# Fitting a Helical Minibinder to a Bacterial DUF4258 Domain

## The starting design

The target was a DUF4258 domain-containing protein from Bacteria, and the binder was a 94-residue minibinder built largely of helices. Structures and outcomes alike were computed, not measured: each effect came from comparing how a structure prediction model rated the interfaces.

Target sequence: MRKYVLSSHAKTVITERSIKTEWLEQVFAKPDKLDADPDDPDLKHAFGRIAEHGNRVLRVVYNDSVRPIMIVTVYFDRGMRNKP

Starting binder sequence: QSAAEIFLELFSKKDEKSKEAFRKLLKNPEVRKILDKYLKLPKEGITFNQFLIFFKSLFEDDDEKTRKEYEEFIKDMSKALGLSEKELVKIFSQ

In silico complex, binder last:
């Protein structure tokens, strides 16, 4: 798995929304879907379903143009929840 | 130009007018306080694209606690901007 650091915003939302480190690392390492950000070429959006959390889709937004990779934010994406 | 009008320009298009509206809103202390609280803005500032990502995350998040925060955010912004909550929800749902 590639090395990463959390932005101050990502640390806050992970704590406040009780996102488990194992969920983050699962999606970061092996996403179900990976998109480039349409407006910022440095950013990627990784998506993955979390079976132990109601099969909800976790979105990990990260900057892939720096090393270590910077995770910008993380949240469960309501719009992706029931997509095939 | 009112704070409400500046806010509406923010979400019209991702262009120089939207970026200028972003800069103006961050200088408004009442609006800035609300944005800091609900978007968890870093002290050193953010880019316009990061702002839009954080903003979008607030209403897209499939977490119960975040949905409650979104409702409170709408109420606080309605008071600060002089727009109804229904108008704000419509703007954010575009």
């Amino acid at each position: 798995m590639r090395k990463y650091v959390l932005s101050s915003h990502a640390k806050t939302v992970i704590t406040e929304r009780s996102i488990k480190t194992e969920w983050l690392e699962q999606v970061f390492a092996k996403p179900d879907k990976l998109d480039a950000d349409p407006d910022d070429p440095d950013l990627k959006h990784a998506f993955g379903r979390i079976a132990e959390h109601g099969n909800r889709v976790l979105r990990v937004v990260y900057n892939d143009s720096v090393r270590p990779i910077m995770i910008v934010t993380v949240y469960f994406d309501r719009g992706m929840r029931n997509k095939p | 130009q009112s704070a409400a009008e500046i806010f509406l320009e923010l979400f019209s298009k991702k262009d120089e007018k939207s970026k200028e509206a972003f800069r103006k809103l961050l200088k408004n202390p009442e609006v800035r306080k609300i944005l800091d609280k609900y978007l968890k803005l870093p002290k050193e500032g953010i880019t316009f694209n990061q702002f839009l990502i954080f903003f979008k995350s607030l209403f897209e998040d499939d977490d119960e606690k975040t949905r409650k925060e979104y409702e409170e955010f709408i109420k606080d912004m309605s008071k600060a901007l002089g727009l109804s909550e229904k108008e704000l929800v419509k703007i954010f749902s575009q």

The binder's fourth helix lay at the center of the modelled interface. Its Phe54 rested against target residues His9, Val72 and Thr73, with Ile53 against Val61 and Ser57 against Tyr75. On one side, binder Lys40 paired with target Glu16. On the other, the loop after helix 4 carried Asp61 and Asp62, which faced target Arg17 and Arg81. The target surface thus offered a greasy patch, several arginines, and an acidic loop containing Asp37, Asp39 and Asp40.

Each step below changed the current lead, meaning the best design so far.

## Step 1: glutamate 60 to aspartate

Glu60, in helix 4, formed a salt bridge with target Arg59 and a hydrogen bond to Tyr75. It also sat near Asp77, a like charge, and its backbone bonded to that of Arg78.

The mutation was neither favored nor disfavored by the calculation, and the starting design remained the lead. Asp60 kept only the backbone pairing. Its shorter side chain gave up attractive contacts but also left the repulsive neighbor, and these losses may have offset each other.

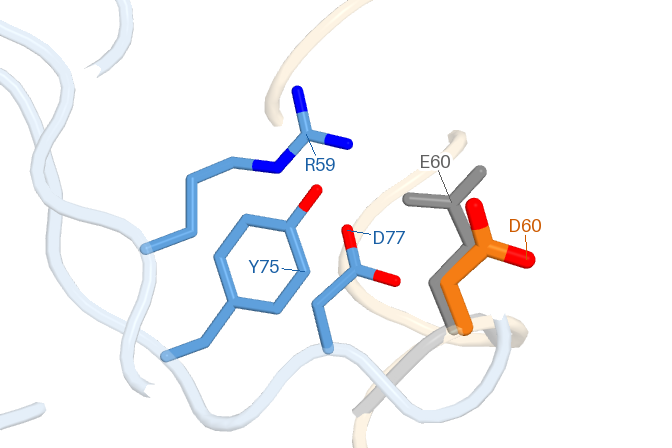
Glutamate 60 to aspartate, with the old side chain in gray, the new one in orange, and target residues Arg59, Tyr75 and Asp77 in blue. Here and below, any dashes link polar atoms that lie close in one sampled model; the text follows the consensus of the predictions, so the two can differ.

## Step 2: asparagine 49 to alanine, with aspartate 61 to glutamate

Asn49, in helix 4, only grazed target Asp39 and Asp40. Asp61, in the following loop, made a salt bridge with Arg17 and lay against Tyr75.

The calculation was indifferent to this pair, and the lead stayed as it was. Glu61 preserved the salt bridge and the contact with Tyr75, while its backbone gained a hydrogen bond to Arg78. Ala49 rested on Asp40. Keeping the acid at position 61 probably kept the interface much the same.

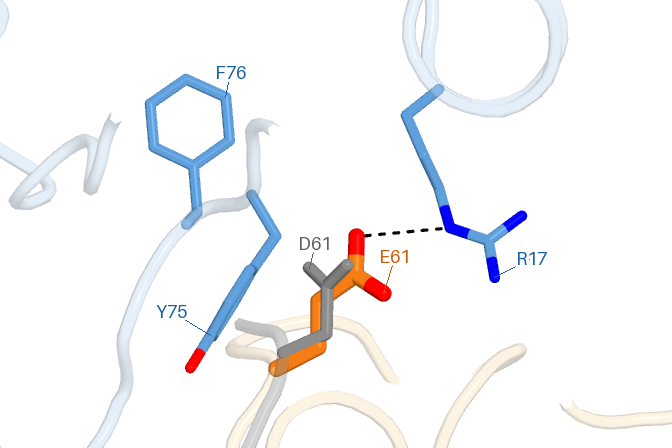
Aspartate 61 to glutamate, beside target residues Arg17, Tyr75 and Phe76.

## Step 3: asparagine 49 to histidine

The same Asn49, with its slight contact to the acidic loop, was changed alone.

Again the calculation showed no real preference, so the lead was unchanged. His49 made a hydrogen bond to target Asp37 and lay against Asp37, Asp39 and Asp40. Why these added contacts brought no predicted gain is not clear from the model.

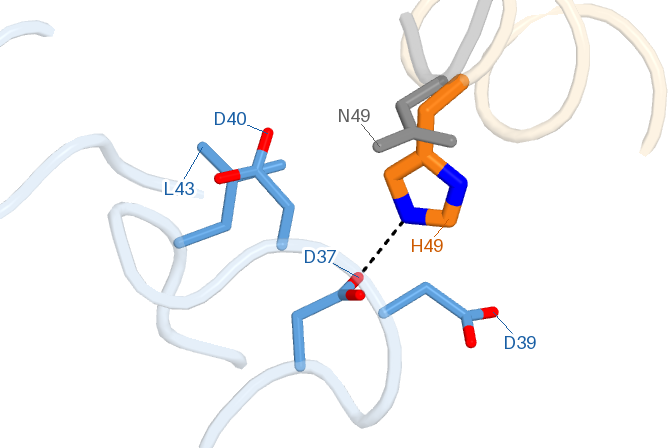
Asparagine 49 to histidine, near target residues Asp37, Asp39, Asp40 and Leu43.

## Step 4: glutamate 69 to aspartate

Glu69, in helix 5, had one notable neighbor on the target: Glu16, which carries the same negative charge.

This mutation, too, was neither favored nor disfavored, and it was not carried forward. Asp69 gained a salt bridge with target Arg17 but remained close to Glu16. Attraction to one and repulsion from the other may have roughly balanced.

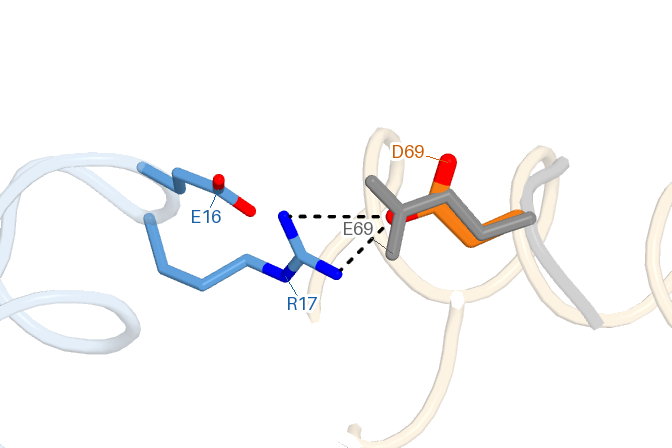
Glutamate 69 to aspartate, between target residues Glu16 and Arg17.

## Step 5: lysine 40 to serine

Lys40, in the loop after helix 3, formed a salt bridge with target Glu16 and lay against His9 and Thr12. Its backbone also bonded to His9.

The mutation was disfavored by the calculation, and the lead kept its lysine. The model could not place the altered binder with confidence, so no new contacts can be read from it. Serine is short and uncharged, and the likely cost was the loss of the pairing with Glu16.

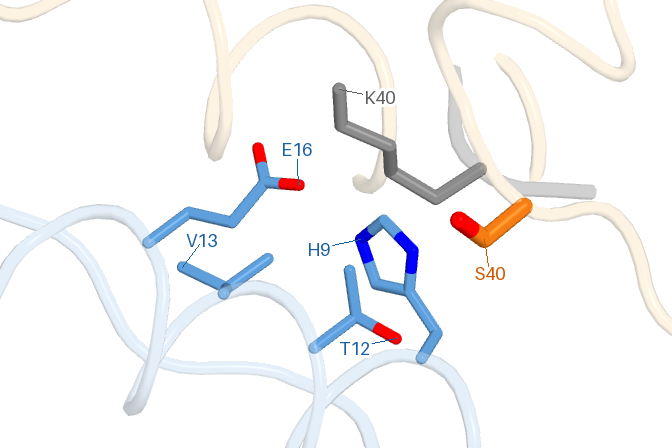
Lysine 40 to serine, with target residues His9, Thr12, Val13 and Glu16.

## Step 6: asparagine 49 to tyrosine, with aspartate 61 to tyrosine

This step placed an aromatic ring at each of two positions already described: Asn49, which touched the acidic loop lightly, and Asp61, which paired with Arg17 and lay against Tyr75.

Taken together, the mutations left the prediction about level, and the lead stood. Tyr49 settled against Asp39 and Asp40. Tyr61 kept only a backbone hydrogen bond to Arg78, while binder Ser57 gained a hydrogen bond to Arg17. That new bond may have made up for part of the lost salt bridge.

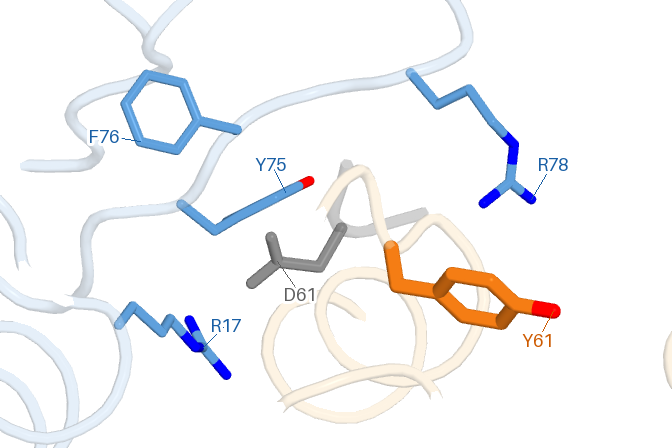
Aspartate 61 to tyrosine, with target residues Arg17, Tyr75, Phe76 and Arg78.

## Step 7: lysine 14 to asparagine

Lys14, in a loop near the binder's start, made a salt bridge with target Asp39.

Its replacement was met with indifference by the calculation, and the lead did not change. Asn14 had no lasting contact with the target. The salt bridge therefore seems to have added little to the predicted binding.

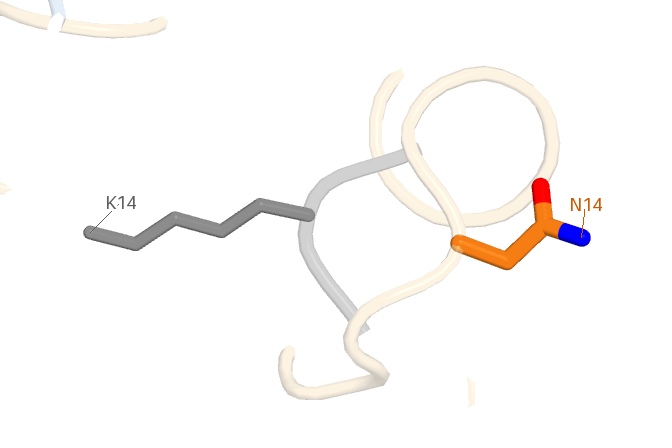
Lysine 14 to asparagine, with the old binder laid onto the new pose and no target residue close enough to be drawn.

## Step 8: aspartate 61 to serine

Asp61 still held its salt bridge with Arg17 and its contact with Tyr75 in the current lead.

Serine was favored by the calculation, and this design became the new lead. Ser61 kept only a backbone hydrogen bond to Arg78. Ser57 gained a hydrogen bond to Arg17, while Asp63 and Thr66 lost their contacts with that arginine. The contacts do not fully explain the gain, since the same Ser57 bond appeared in step 6 without one.

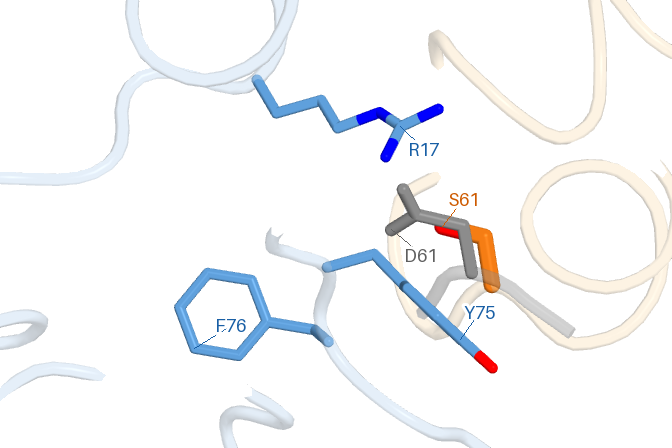
Aspartate 61 to serine, beside target residues Arg17, Tyr75 and Phe76.

## Step 9: serine 57 to tyrosine, with glutamate 69 to glutamine

Ser57, in helix 4, now bonded to Arg17 and rested on Tyr75. Glu69 still sat near Glu16.

The pair was disfavored by the calculation, and the lead from step 8 was retained. Tyr57 reached His9, Val13 and Tyr75 and kept a hydrogen bond to Arg17, which Gln69 also bonded. Meanwhile, Phe54 lost its contact with Thr73. The larger ring may have crowded the center of the interface, though the two mutations cannot be separated here.

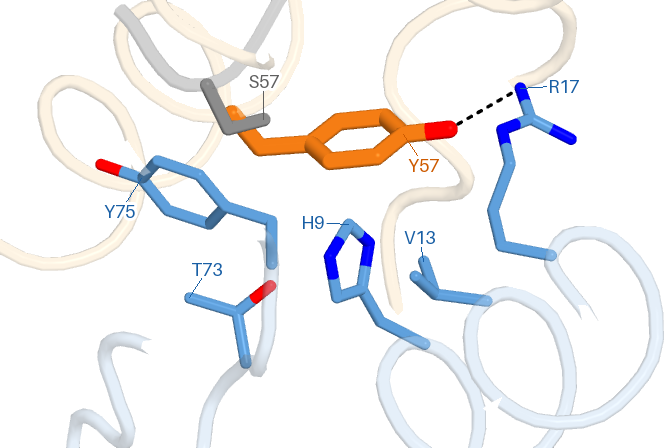
Serine 57 to tyrosine, with target residues His9, Val13, Arg17, Thr73 and Tyr75.

## Step 10: phenylalanine 59 to lysine, with glutamate 60 to aspartate

Phe59, in helix 4, met the target only through a backbone hydrogen bond to Arg78. In this lead, Glu60 had its backbone pairing with Arg78 and the nearby like charge of Asp77.

Together these mutations were favored by the calculation, and both entered the new lead. Lys59 came only lightly near Arg78, and Asp60 kept the backbone pairing. Aspartate had made no difference alone in step 1, which points toward lysine, but that test used an earlier lead. A charged side chain may simply suit this position better than a greasy one that made no target contact.

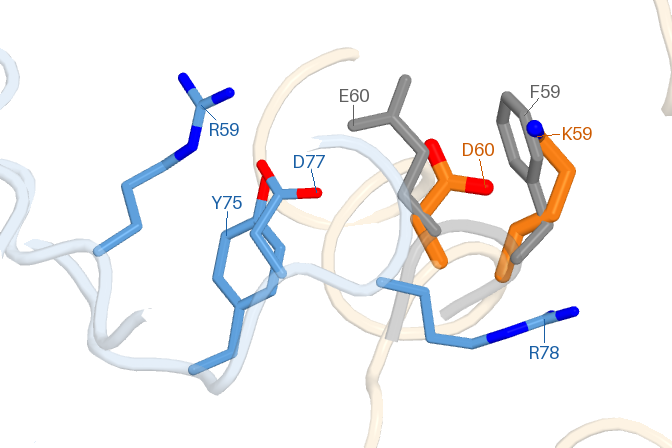
Phenylalanine 59 to lysine and glutamate 60 to aspartate, with target residues Arg59, Tyr75, Asp77 and Arg78.

## Step 11: phenylalanine 54 to arginine

Phe54, in the middle of helix 4, lay against target His9, Val72 and Thr73.

Arginine was strongly disfavored by the calculation, and the lead kept its phenylalanine. Arg54 touched only His9, and the backbone hydrogen bonds from Leu39 and Lys40 to His9 disappeared. A charged side chain probably suits the greasy surface around Val72 poorly.

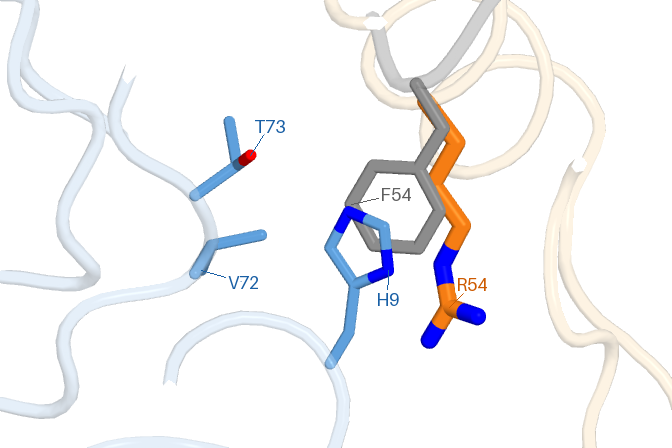
Phenylalanine 54 to arginine, with target residues His9, Val72 and Thr73.

## Step 12: lysine 65 to alanine, with threonine 66 to tyrosine

Both residues sit in helix 5. Lys65 came just within reach of target Glu16, and Thr66 just within reach of Arg17.

This pair was also strongly disfavored, and the lead was left alone. Ala65 had no lasting contact. Tyr66 lay against Arg17 and bonded to the backbone of Glu16 and Arg17, but Ser57 lost its hydrogen bond to Arg17. The new contacts do not account for so large a loss, nor do they show which mutation caused it.

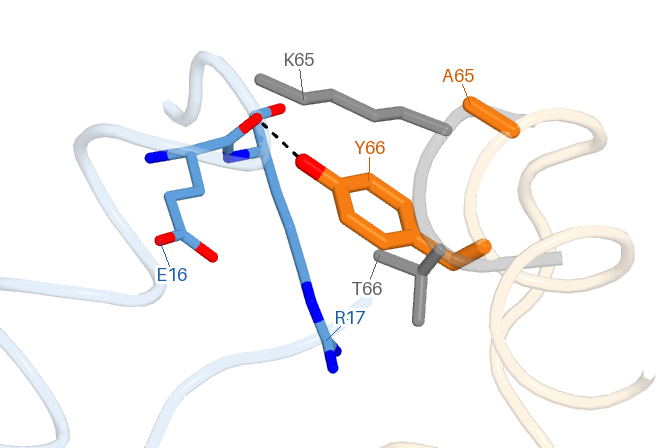
Lysine 65 to alanine and threonine 66 to tyrosine, near target residues Glu16 and Arg17.

## Step 13: lysine 40 to arginine, with aspartate 63 to glutamate

Lys40 retained its salt bridge with Glu16 and lay against His9, Thr12 and Val13. Asp63, in the loop before helix 5, touched Arg17.

The calculation rated the result about equal to the lead, which was kept. Arg40 preserved the salt bridge and the backbone bond to His9. Glu63 turned to other partners, with a salt bridge to Arg56 and a hydrogen bond to His53. Arginine's positive charge likely let it stand in for lysine.

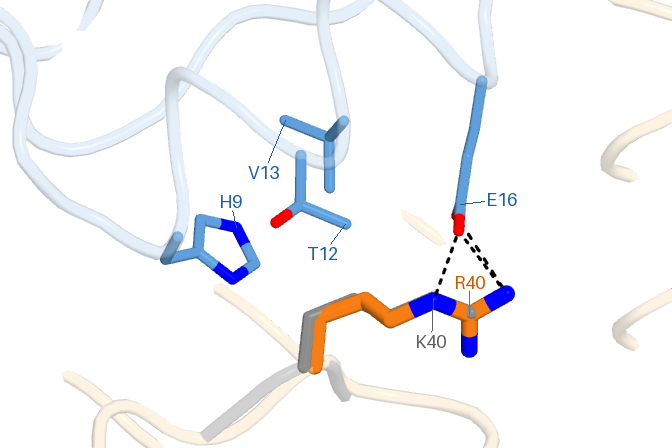
Lysine 40 to arginine, with target residues His9, Thr12, Val13 and Glu16.

## Step 14: aspartate 62 to tyrosine

Asp62, in the loop after helix 4, formed a salt bridge with target Arg81. It lay against Arg56, Phe76, Arg78 and Arg81, and its backbone bonded to Arg56 and Phe76.

Tyrosine was disfavored by the calculation, so the lead retained Asp62. Tyr62 touched the same four residues and kept the backbone pairing with Phe76, but lost the salt bridge and the bond to Arg56. Among so many arginines, the missing negative charge is the likely cost.

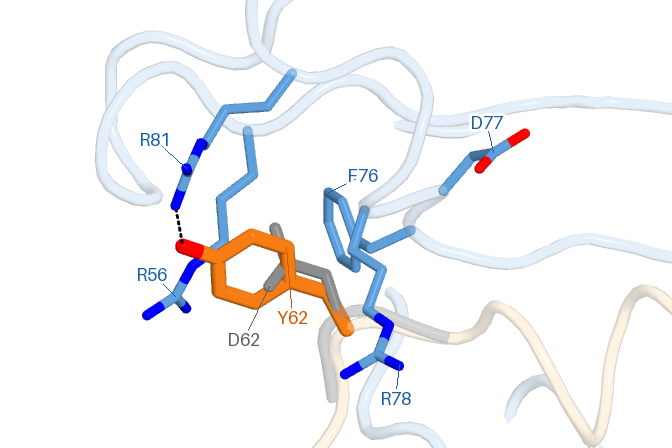
Aspartate 62 to tyrosine, with target residues Arg56, Phe76, Asp77, Arg78 and Arg81.

## Step 15: aspartate 62 to histidine

The same Asp62, with the same contacts, was replaced by a smaller ring that can form hydrogen bonds.

Histidine was likewise disfavored, and the lead did not move. His62 made hydrogen bonds to Arg56 and Arg81 and kept the backbone pairing with Phe76. These bonds apparently did not replace the attraction between aspartate's negative charge and the arginines.

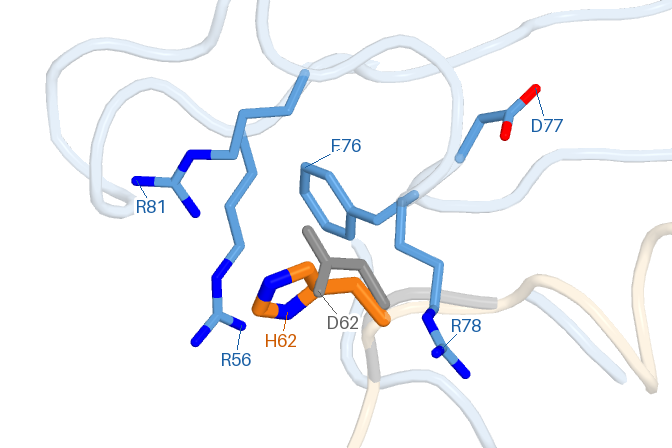
Aspartate 62 to histidine, with target residues Arg56, Phe76, Asp77, Arg78 and Arg81.

## Step 16: glutamine 50 to isoleucine

Gln50, in helix 4, had no lasting contact with the target.

Isoleucine was favored by the calculation and was carried into the lead. Ile50 lightly met target Leu43 and Val72, while Asp63 lost its contact with Arg17. A greasy side chain beside two greasy target residues is a plausible reason for the gain.

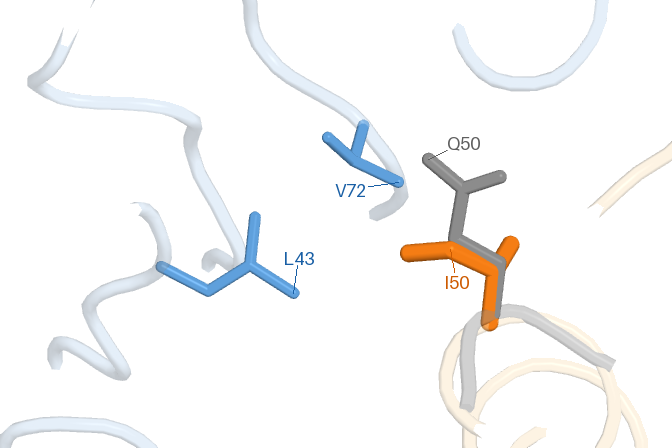
Glutamine 50 to isoleucine, near target residues Leu43 and Val72.

## The final design

The design from step 16 was the overall best, and the calculation favored it by a large margin over the starting design. It carried Ile50, Lys59, Asp60 and Ser61.

Final binder sequence: QSAAEIFLELFSKKDEKSKEAFRKLLKNPEVRKILDKYLKLPKEGITFNIFLIFFKSLKDSDDEKTRKEYEEFIKDMSKALGLSEKELVKIFSQ

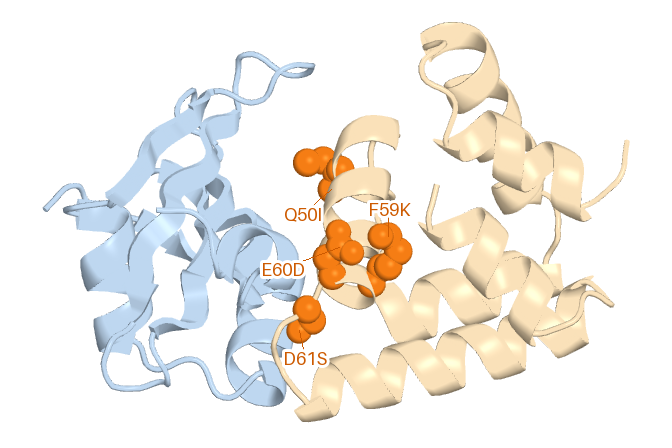
The whole final complex, with the target in pale blue, the binder in pale orange, and the side chains that differ from the start as orange spheres.

## What this target wants from a binder

The predictions favor a greasy center on helix 4. Position 54 needs an aromatic, greasy side chain such as phenylalanine against His9, Val72 and Thr73; arginine there was strongly disfavored. Position 50 gains from isoleucine near Leu43 and Val72.

Charge matters at the edges. Position 40 wants a long, positive side chain to pair with Glu16: serine was disfavored, while arginine held level alongside a second mutation. Position 62 wants aspartate among the arginines, since neither tyrosine nor histidine replaced it.

An available salt bridge is not always worth keeping. Serine was favored over aspartate at position 61, and losing the lysine at position 14 cost nothing noticeable. Position 49 tolerated alanine, histidine and tyrosine, although only histidine was tested alone.

Other lessons are less certain. Lysine at 59 with aspartate at 60 was favored as a pair. It seems prudent to keep position 57 small and to avoid combining alanine 65 with tyrosine 66, but each of those warnings rests on mutations made together.